Designing a nanobody against a Thiorhodovibrio anti-sigma factor antagonist

The target is an anti-sigma factor antagonist from Thiorhodovibrio, possibly one domain of it: MMPSNGQHLDRNTNSMDILVEKQSDALVFVIKGRLDGSTAPRLQEQLISQLAAAPVVILDCAALDYISSAGLRVLLLATKECKKAKRPFGICNLQNEVQEVFKMSGFSSIIGIFDSREQALEKLVPPA

The starting nanobody, numbered sequentially along its chain: EVQLVESGGGLVQPGGSLRLSCTTSTSVSSLYFVGWYRQAPGKQRELVASILSDGKTGYADSMKGRFTISRDNARNTVFLEMNNLTTEDTAVYYCNALDDSSDDYVPDYWGQGTQVTVSS

The predicted pose of the binder on its target:
């Protein structure tokens, strides 16, 4: 029985990594790489499946290098779903190029954007 | 699905001007935003100008006031006026839109674009 050729990858099929961390009462999604049409479905699936279980949701974008319109659409969906569920949602650590896209797309008026994860936690997580 | 067609590119000398057009298959004012992007050889596509559904505009800092985005809702067209062009503006220019009416997974679609070449 021969192994699948899918195990024989010399192409870069993983242009985005997602790490999920719990910090305080927040679920923090650490995004590395590119959020575009080939990677956006993975982020959407992870966010939507965990929204009901997380009191506060934060995207840490320190290692996010690129975002496309498909990526922005996922963030719009996440914003809408968090608002419906009354769960605060914010984004932190945007790199300059990505932050410029957020400004140009009007996202800074609809999503809480913070300079650091610490600031996002302080603002979004209620005091104990 | 929103379809967009770019036109208006060409060869221009440094210091020259061009006006690009992007015609959409749906009402431009109903789209969350329309953006003009460019891709030079070997570079990633970058957003250079945008216009939101409410008419607000945005520009990448690198454009330094040389580009103007506008729209004609009656013709479903978004324009990019580019002035004081330099060889560094040579790229394929694309328009793309964010349509927030669907929750479905949508891959990025990039048509052929319109080539702008700035050369003496």
């Amino acid at each position: 029985m021969m192994p699948s050729n899918g195990q024989h990858l010399d192409r870069n099929t993983n242009s985005m990594d997602i790490l999920v961390e719990k910090q305080s009462d927040a679920l923090v999604f650490v995004i590395k790489g590119r959020l575009d049409g080939s990677t956006a479905p993975r982020l959407q699936e992870q966010l939507i499946s965990q929204l009901a279980a997380a009191p506060v949701v934060i995207l840490d974008c320190a290692a996010l290098d690129y975002i496309s319109s498909a990526g922005l659409r996922v963030l719009l969906l996440a914003t809408k779903e968090c608002k419906k569920a009354k769960r605060p949602f914010g984004i932190c650590n945007l790199q300059n190029e990505v932050q410029e896209v957020f400004k140009m797309s009007g996202f800074s008026s609809i999503i809480g954007i913070f300079d650091s994860r610490e600031q996002a936690l302080e603002k979004l997580v209620p005091p104990a | 699905e929103v379809q967009l067609v770019e036109s208006g590119g060409g060869l221009v000398q440094p210091g020259g001007s061009l006006r690009l057009s992007c015609t959409t298959s749906t009402s431009v004012s109903s789209l969350y935003f329309v953006g003009w992007y460019r891709q030079a050889p070997g570079k990633q596509r970058e957003l250079v100008a945008s216009i939101l559904s409410d008419g607000k505009t945005g520009y990448a800092d690198s454009m330094k006031g040389r580009f103007t985005i506008s729209r004609d809702n009656a013709r479903n067209t978004v324009f990019l006026e580019m002035n004081n062009l330099t060889t560094e503006d040579t790229a394929v220019y694309y328009c793309n839109a964010l349509d927030d009416s669907s929750d479905d997974y949508v891959p990025d679609y990039w048509g052929q674009g319109t080539q702008v070449t700035v050369s003496s």

All structures and outcomes here are computed predictions, judged at the interface rather than measured.

What does Tyr32Glu do in the binder's CDR1 loop? The tyrosine rests against target Leu76 and Phe107 and hydrogen bonds to the backbone of target Ser105.

Prediction: The substitution is very damaging, and the starting design remains the incumbent. No reliable pose emerges, probably because a charged carboxylate is a poor replacement for an aromatic ring on a hydrophobic patch.

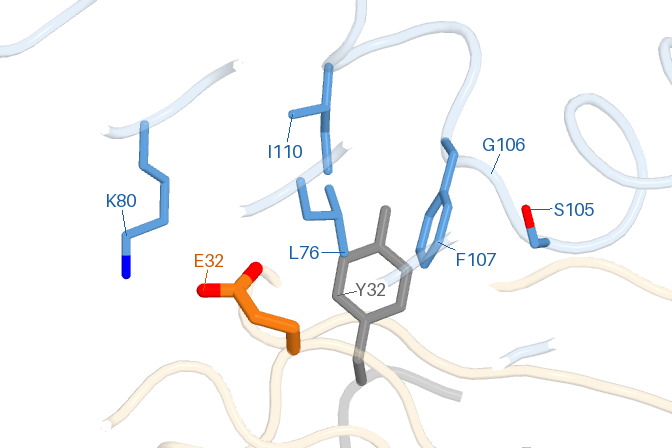
Tyr32Glu, with the old side chain gray, the new one orange, and target residues including Leu76, Ser105 and Phe107 blue. Here and below, any dashes link polar atoms that lie close in one sampled model; a bond that most other predictions lack is treated as absent in the text.

How does Leu52Ile in CDR2 fare together with Leu98Ile in CDR3? The leucines touch target Ser105 and Leu72, respectively.

Prediction: The pair comes out behind and is dropped. Both contacts persist and Ile98 adds target Arg73, so the contacts do not explain the loss, and neither substitution can be singled out.

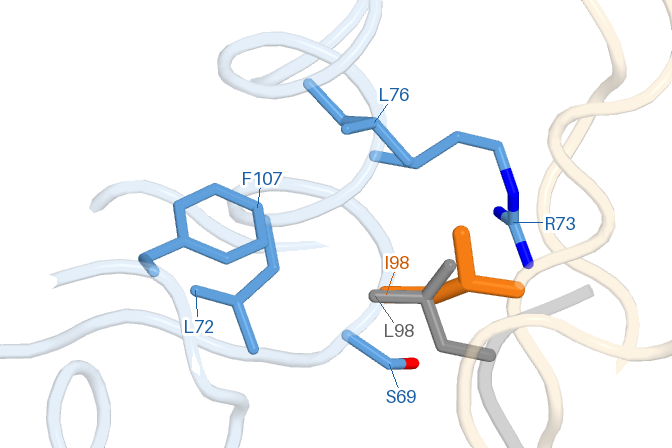
Leu98Ile with target Leu72, Arg73 and their neighbors.

What happens with Tyr105Phe, which removes a hydroxyl from a CDR3 ring lying against target Pro41?

Prediction: It is tolerated, but the incumbent stays. Phenylalanine touches target Ala40 as well as Pro41, suggesting that the hydroxyl contributes little.

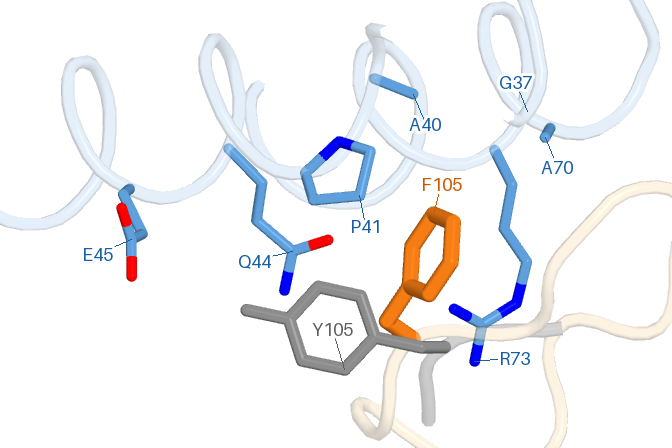
Tyr105Phe with target residues including Ala40 and Pro41.

What about Ser50Leu in CDR2? The serine touches target Met104 and hydrogen bonds to its backbone.

Prediction: Predicted binding is about the same, and serine stays. Leucine gives up the hydrogen bond but lies against target Met104 and Ser105, so added packing may offset the lost bond.

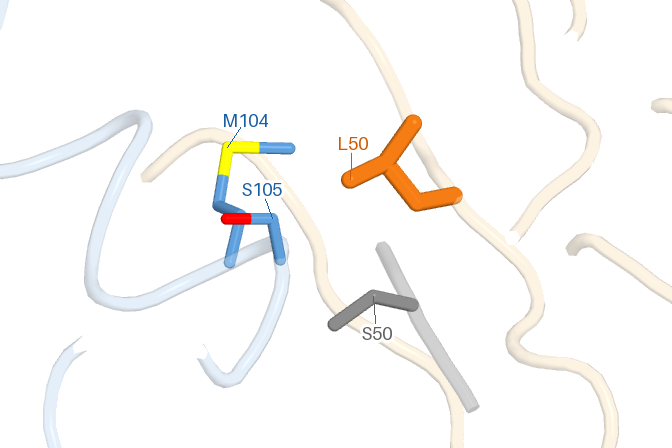
Ser50Leu beside target Met104 and Ser105.

How does Val106Glu affect CDR3, where the valine leans on target Arg73?

Prediction: The variant is expected to be a weaker binder and is set aside. Glutamate still touches Arg73 but forms no salt bridge, so it may pay for shedding water without gaining a charge pair.

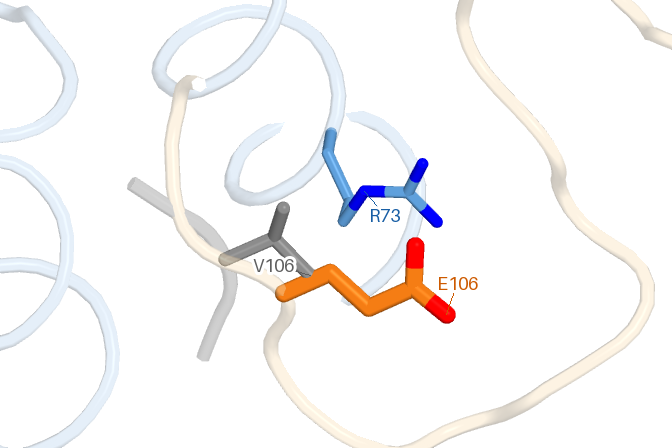
Val106Glu beside target Arg73.

What comes of Asn96Gln, which lengthens a CDR3 side chain that hydrogen bonds to target Ser69?

Prediction: The two designs are about level, and asparagine stays. Glutamine touches Ser69 without the hydrogen bond, which suggests that this bond is dispensable.

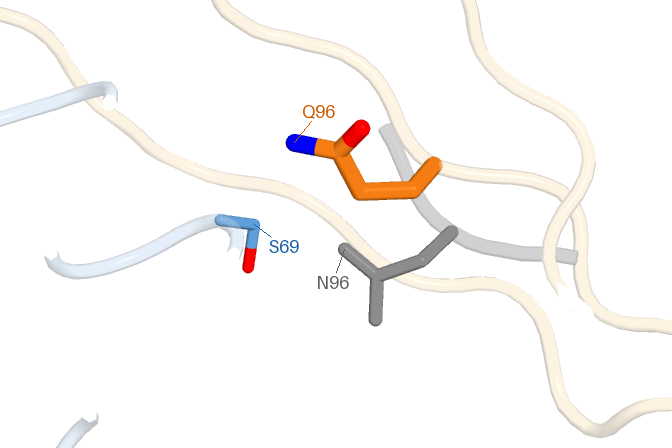
Asn96Gln beside target Ser69.

What if CDR2 takes both Leu52Asn and Gly58Trp? Leu52 sits against target Ser105, while Gly58 only grazes target Met104.

Prediction: This design is far inferior by the score and is discarded. It has no dependable pose from which to read contacts. Tryptophan may crowd the interface, or asparagine may remove useful nonpolar surface, but this round cannot separate the two.

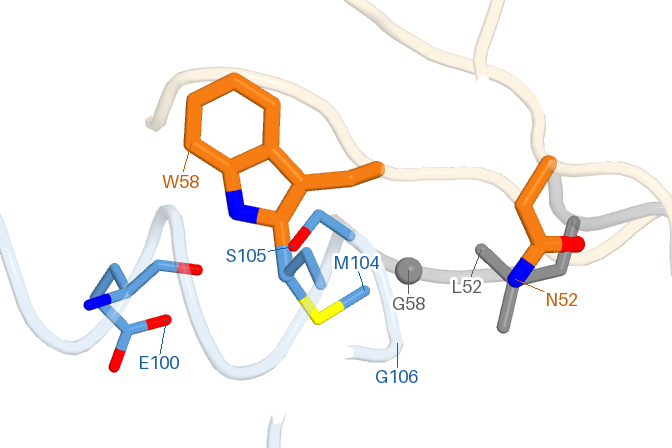
Leu52Asn and Gly58Trp with target Glu100, Met104, Ser105 and Gly106.

How does Tyr32Asn fare? It puts a small, neutral amide where the CDR1 tyrosine meets target Leu76, Phe107 and the Ser105 backbone.

Prediction: Predicted binding is much weaker, so tyrosine stays. The nanobody shifts, and asparagine only brushes target Leu76. Since neutral and charged replacements both do badly, losing the large ring and its hydroxyl is the likely common cause.

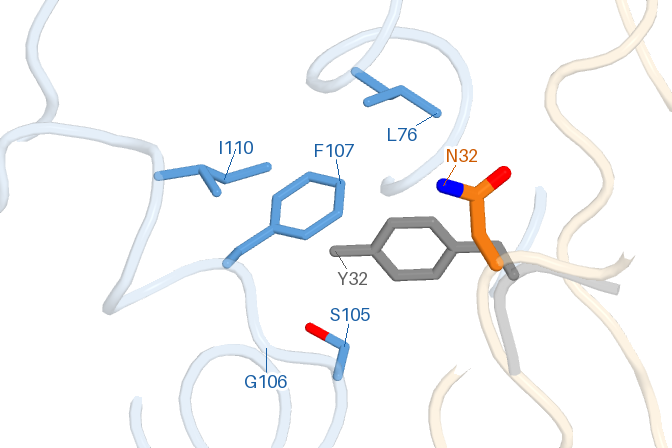
Tyr32Asn with target residues including Leu76, Phe107 and Ile110.

What does Ser102Asp do at a CDR3 position that has no consistent contact with the target?

Prediction: It is advantageous, and this design becomes the incumbent. Asp102 makes a backbone hydrogen bond to target Lys80, and binder Asp100 now touches target Leu76. A backbone bond needs no particular side chain, so the gain may reflect how the loop sits more than its added charge.

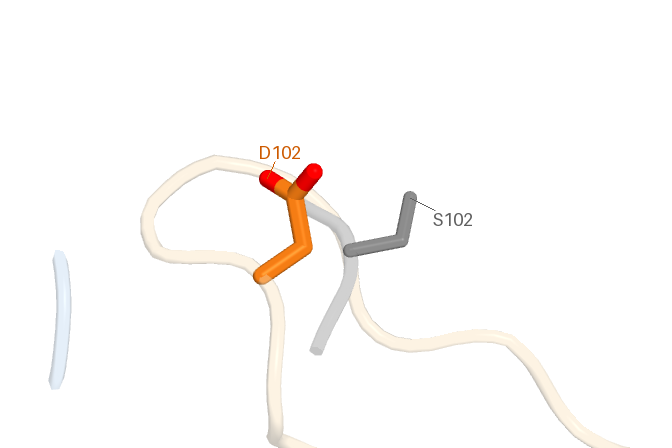
Ser102Asp, with the old binder overlaid on the new pose and no target residue near enough to draw.

What follows from Asp108Glu in CDR3? In the incumbent, the aspartate hydrogen bonds to target Ser69 and touches target Arg73.

Prediction: The variant comes out ahead and is carried forward. Glu108 keeps the bond to Ser69, packs against it, and bonds to the backbone of target Ala70. Binder Tyr37, Leu98 and Asp103 also gain contacts with target Ser69, Leu72 and Lys84, respectively. The benefit may come from this wider settling more than from length itself.

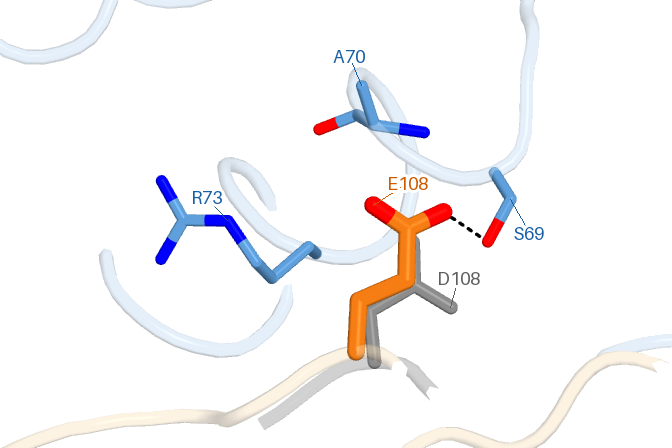
Asp108Glu with target Ser69, Ala70 and Arg73.

How do Ser50Val and Val106Gln act together? Ser50 in CDR2 bonds to the backbone of target Met104. Val106 in CDR3 now lies against target Arg73, Leu76, Leu77 and Lys80, with a backbone hydrogen bond to Arg73.

Prediction: The pair is strongly damaging, and the incumbent stands. The pose moves, both new residues make only glancing contact, and binder Asp102 loses its bond to target Lys80. Polar glutamine plausibly suits the leucine surface poorly, though Ser50Val may share the blame.

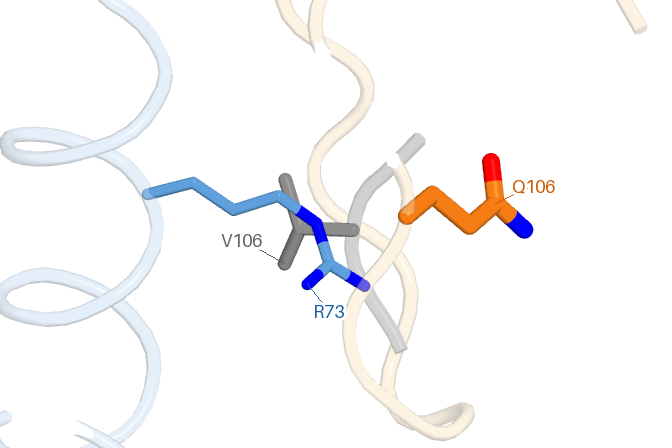
Val106Gln near target Arg73, with the old binder overlaid on the new pose.

What is the effect of Asp103Glu, at a CDR3 residue with a backbone hydrogen bond to target Lys84?

Prediction: Little changes, and aspartate stays. Glutamate rests against Lys84 instead, apparently an even trade that preserves the negative charge.

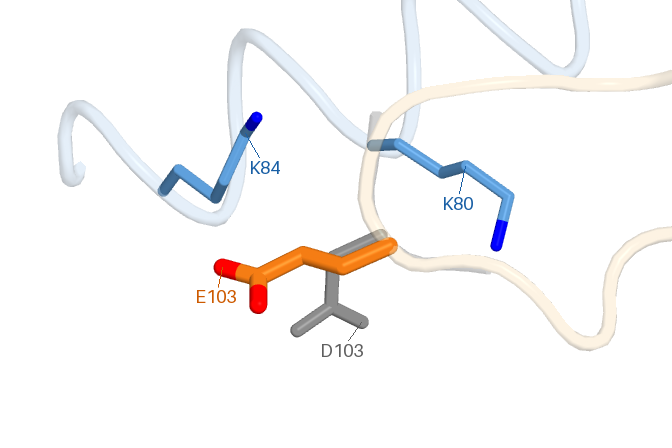
Asp103Glu with target Lys80 and Lys84.

What about Phe33Met in CDR1 with Pro107Gly in CDR3? The phenylalanine touches target Ser105, while the proline has no lasting target contact.

Prediction: The combination is superior by the score and becomes the incumbent. Met33 keeps the Ser105 contact and Gly107 skims target Arg73. Binder Tyr32 gains packing with target Phe107 and Ile110, as does binder Glu108 with target Ala70. Greater flexibility may let these neighbors seat better, but neither substitution can take the credit alone.

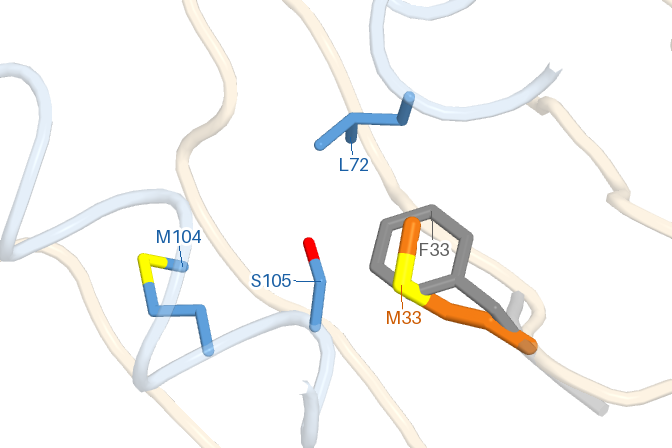
Phe33Met with target Leu72, Met104 and Ser105.

What happens when Leu98Ala shortens the CDR3 side chain lying against target Leu72 and Arg73?

Prediction: The design is expected to be a much weaker binder, so leucine stays. The nanobody repositions, Ala98 touches target Ser69 instead, and binder Tyr32 loses its hydrogen bond to target Ser105. Binder Met33 and Arg45 also lose contacts, suggesting that the leucine's bulk helps hold the whole interface in register.

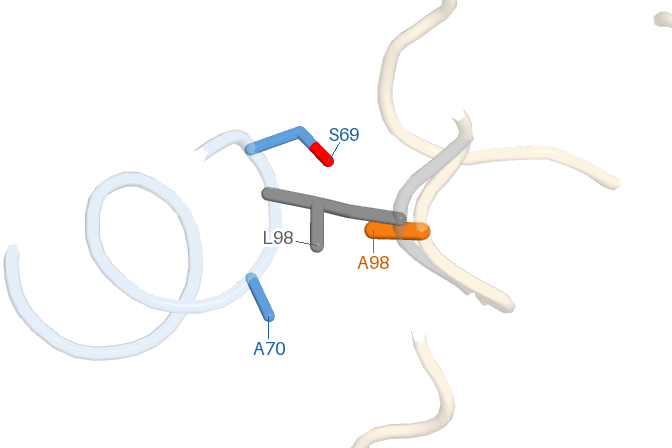
Leu98Ala near target Ser69 and Ala70, with the old binder overlaid on the new pose.

How does the charge reversal Asp102Arg fare, where the CDR3 aspartate makes a backbone hydrogen bond to target Lys80?

Prediction: It is tolerated, though not adopted. Arginine makes the same backbone bond, supporting the idea that main-chain placement matters more than charge here.

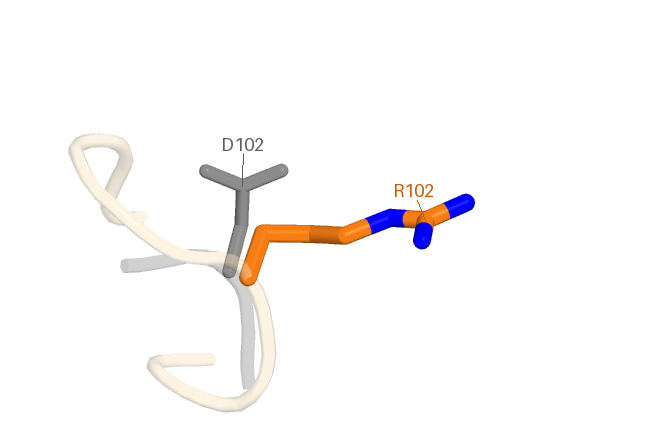
Asp102Arg, with no target residue near enough to draw.

What do Asp104Ser and Val106Ile do in CDR3? Asp104 forms a salt bridge with target Lys84 but sits near the negative target Glu81. Val106 covers target Arg73, Leu76, Leu77 and Lys80.

Prediction: The result is roughly a tie, leaving the incumbent in place. Isoleucine retains the packing without valine's backbone bond to Arg73, while serine hardly reaches the target. Losing an attraction and a repulsion together may balance out, and position 106 remains hydrophobic.

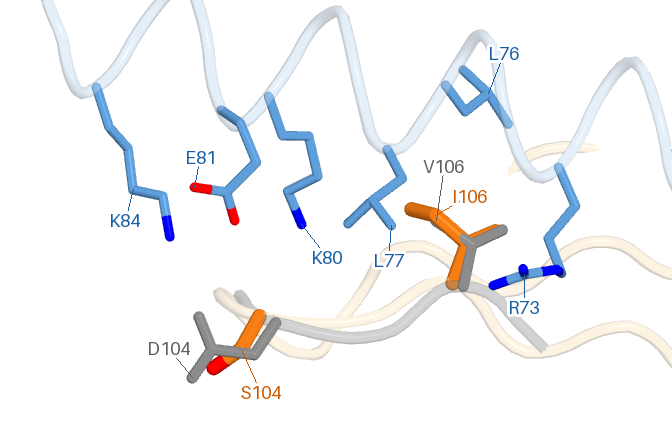
Asp104Ser and Val106Ile with target Arg73, Leu76, Leu77, Lys80, Glu81 and Lys84.

What if Glu108Asp restores the original CDR3 residue? The glutamate touches target Ser69, Ala70 and Arg73, hydrogen bonding to Ser69 and the Ala70 backbone.

Prediction: Predicted binding is essentially unchanged, and glutamate stays. Aspartate makes both hydrogen bonds. Target Ser69 gains a bond with binder Trp110 while losing contacts with binder Tyr37 and Asn96. Glutamate's earlier advantage therefore seems to depend on the surrounding sequence.

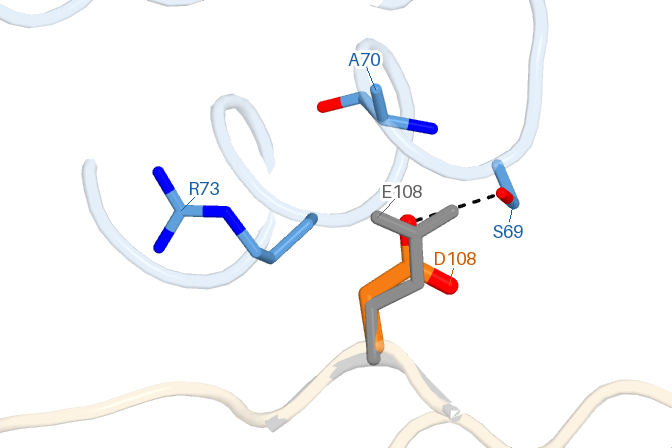
Glu108Asp with target Ser69, Ala70 and Arg73.

How does CDR3 respond to Asp100Gly with Val106Lys? Asp100 touches target Leu76 and makes a backbone hydrogen bond to target Lys80, while Val106 lies along the target helix from Arg73 to Lys80.

Prediction: The pair falls far behind and is rejected. Neither new residue holds a stable contact, and binder Asp102 and Asp104 lose their links to target Lys80 and Lys84. Lysine may be repelled by the nearby positive charges, and glycine may loosen the loop, but their effects are not separated.

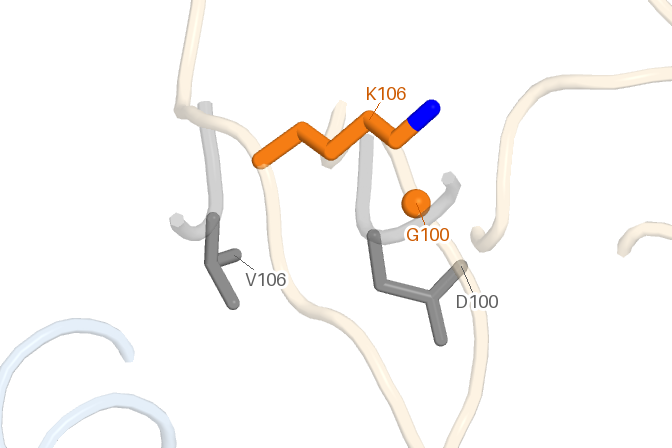
Asp100Gly and Val106Lys, with the old binder overlaid on the new pose and no target residue near enough to draw.

The best design carries Phe33Met, Ser102Asp, Pro107Gly and Asp108Glu. It comes out far ahead of the start in the prediction, with a confidently modelled interface.

Its sequence is: EVQLVESGGGLVQPGGSLRLSCTTSTSVSSLYMVGWYRQAPGKQRELVASILSDGKTGYADSMKGRFTISRDNARNTVFLEMNNLTTEDTAVYYCNALDDSDDDYVGEYWGQGTQVTVSS

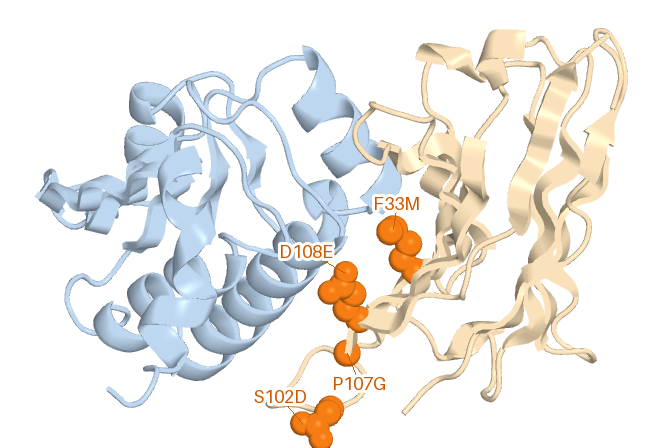
The final complex, with the target pale blue, the binder pale orange and side chains that differ from the start as orange spheres.

Against this target, the predictions favor hydrophobic anchors at binder positions 32, 98 and 106. Position 32 prefers tyrosine, which covers target Leu76, Phe107 and Ile110 and bonds to the Ser105 backbone. Position 98 prefers leucine against target Leu72 and Arg73. Position 106 suits a branched nonpolar residue, valine or probably isoleucine, beside target Leu76 and Leu77.

Around these anchors, they favor an acidic residue at 108 to bond with target Ser69 and Ala70, and a CDR3 backbone placed to meet target Lys80 and Lys84. Met33 and Gly107 are favored as a pair, while binder positions 50, 96, 102, 103 and 105 each accept at least one alternative.

The predictions argue against smaller polar residues at 32, alanine at 98 and glutamate at 106. On evidence from paired substitutions only, they also disfavor glutamine or lysine at 106, and Asn52 with Trp58. Although the target helix carries several positive charges, covering its nonpolar surface appears to matter more than matching them.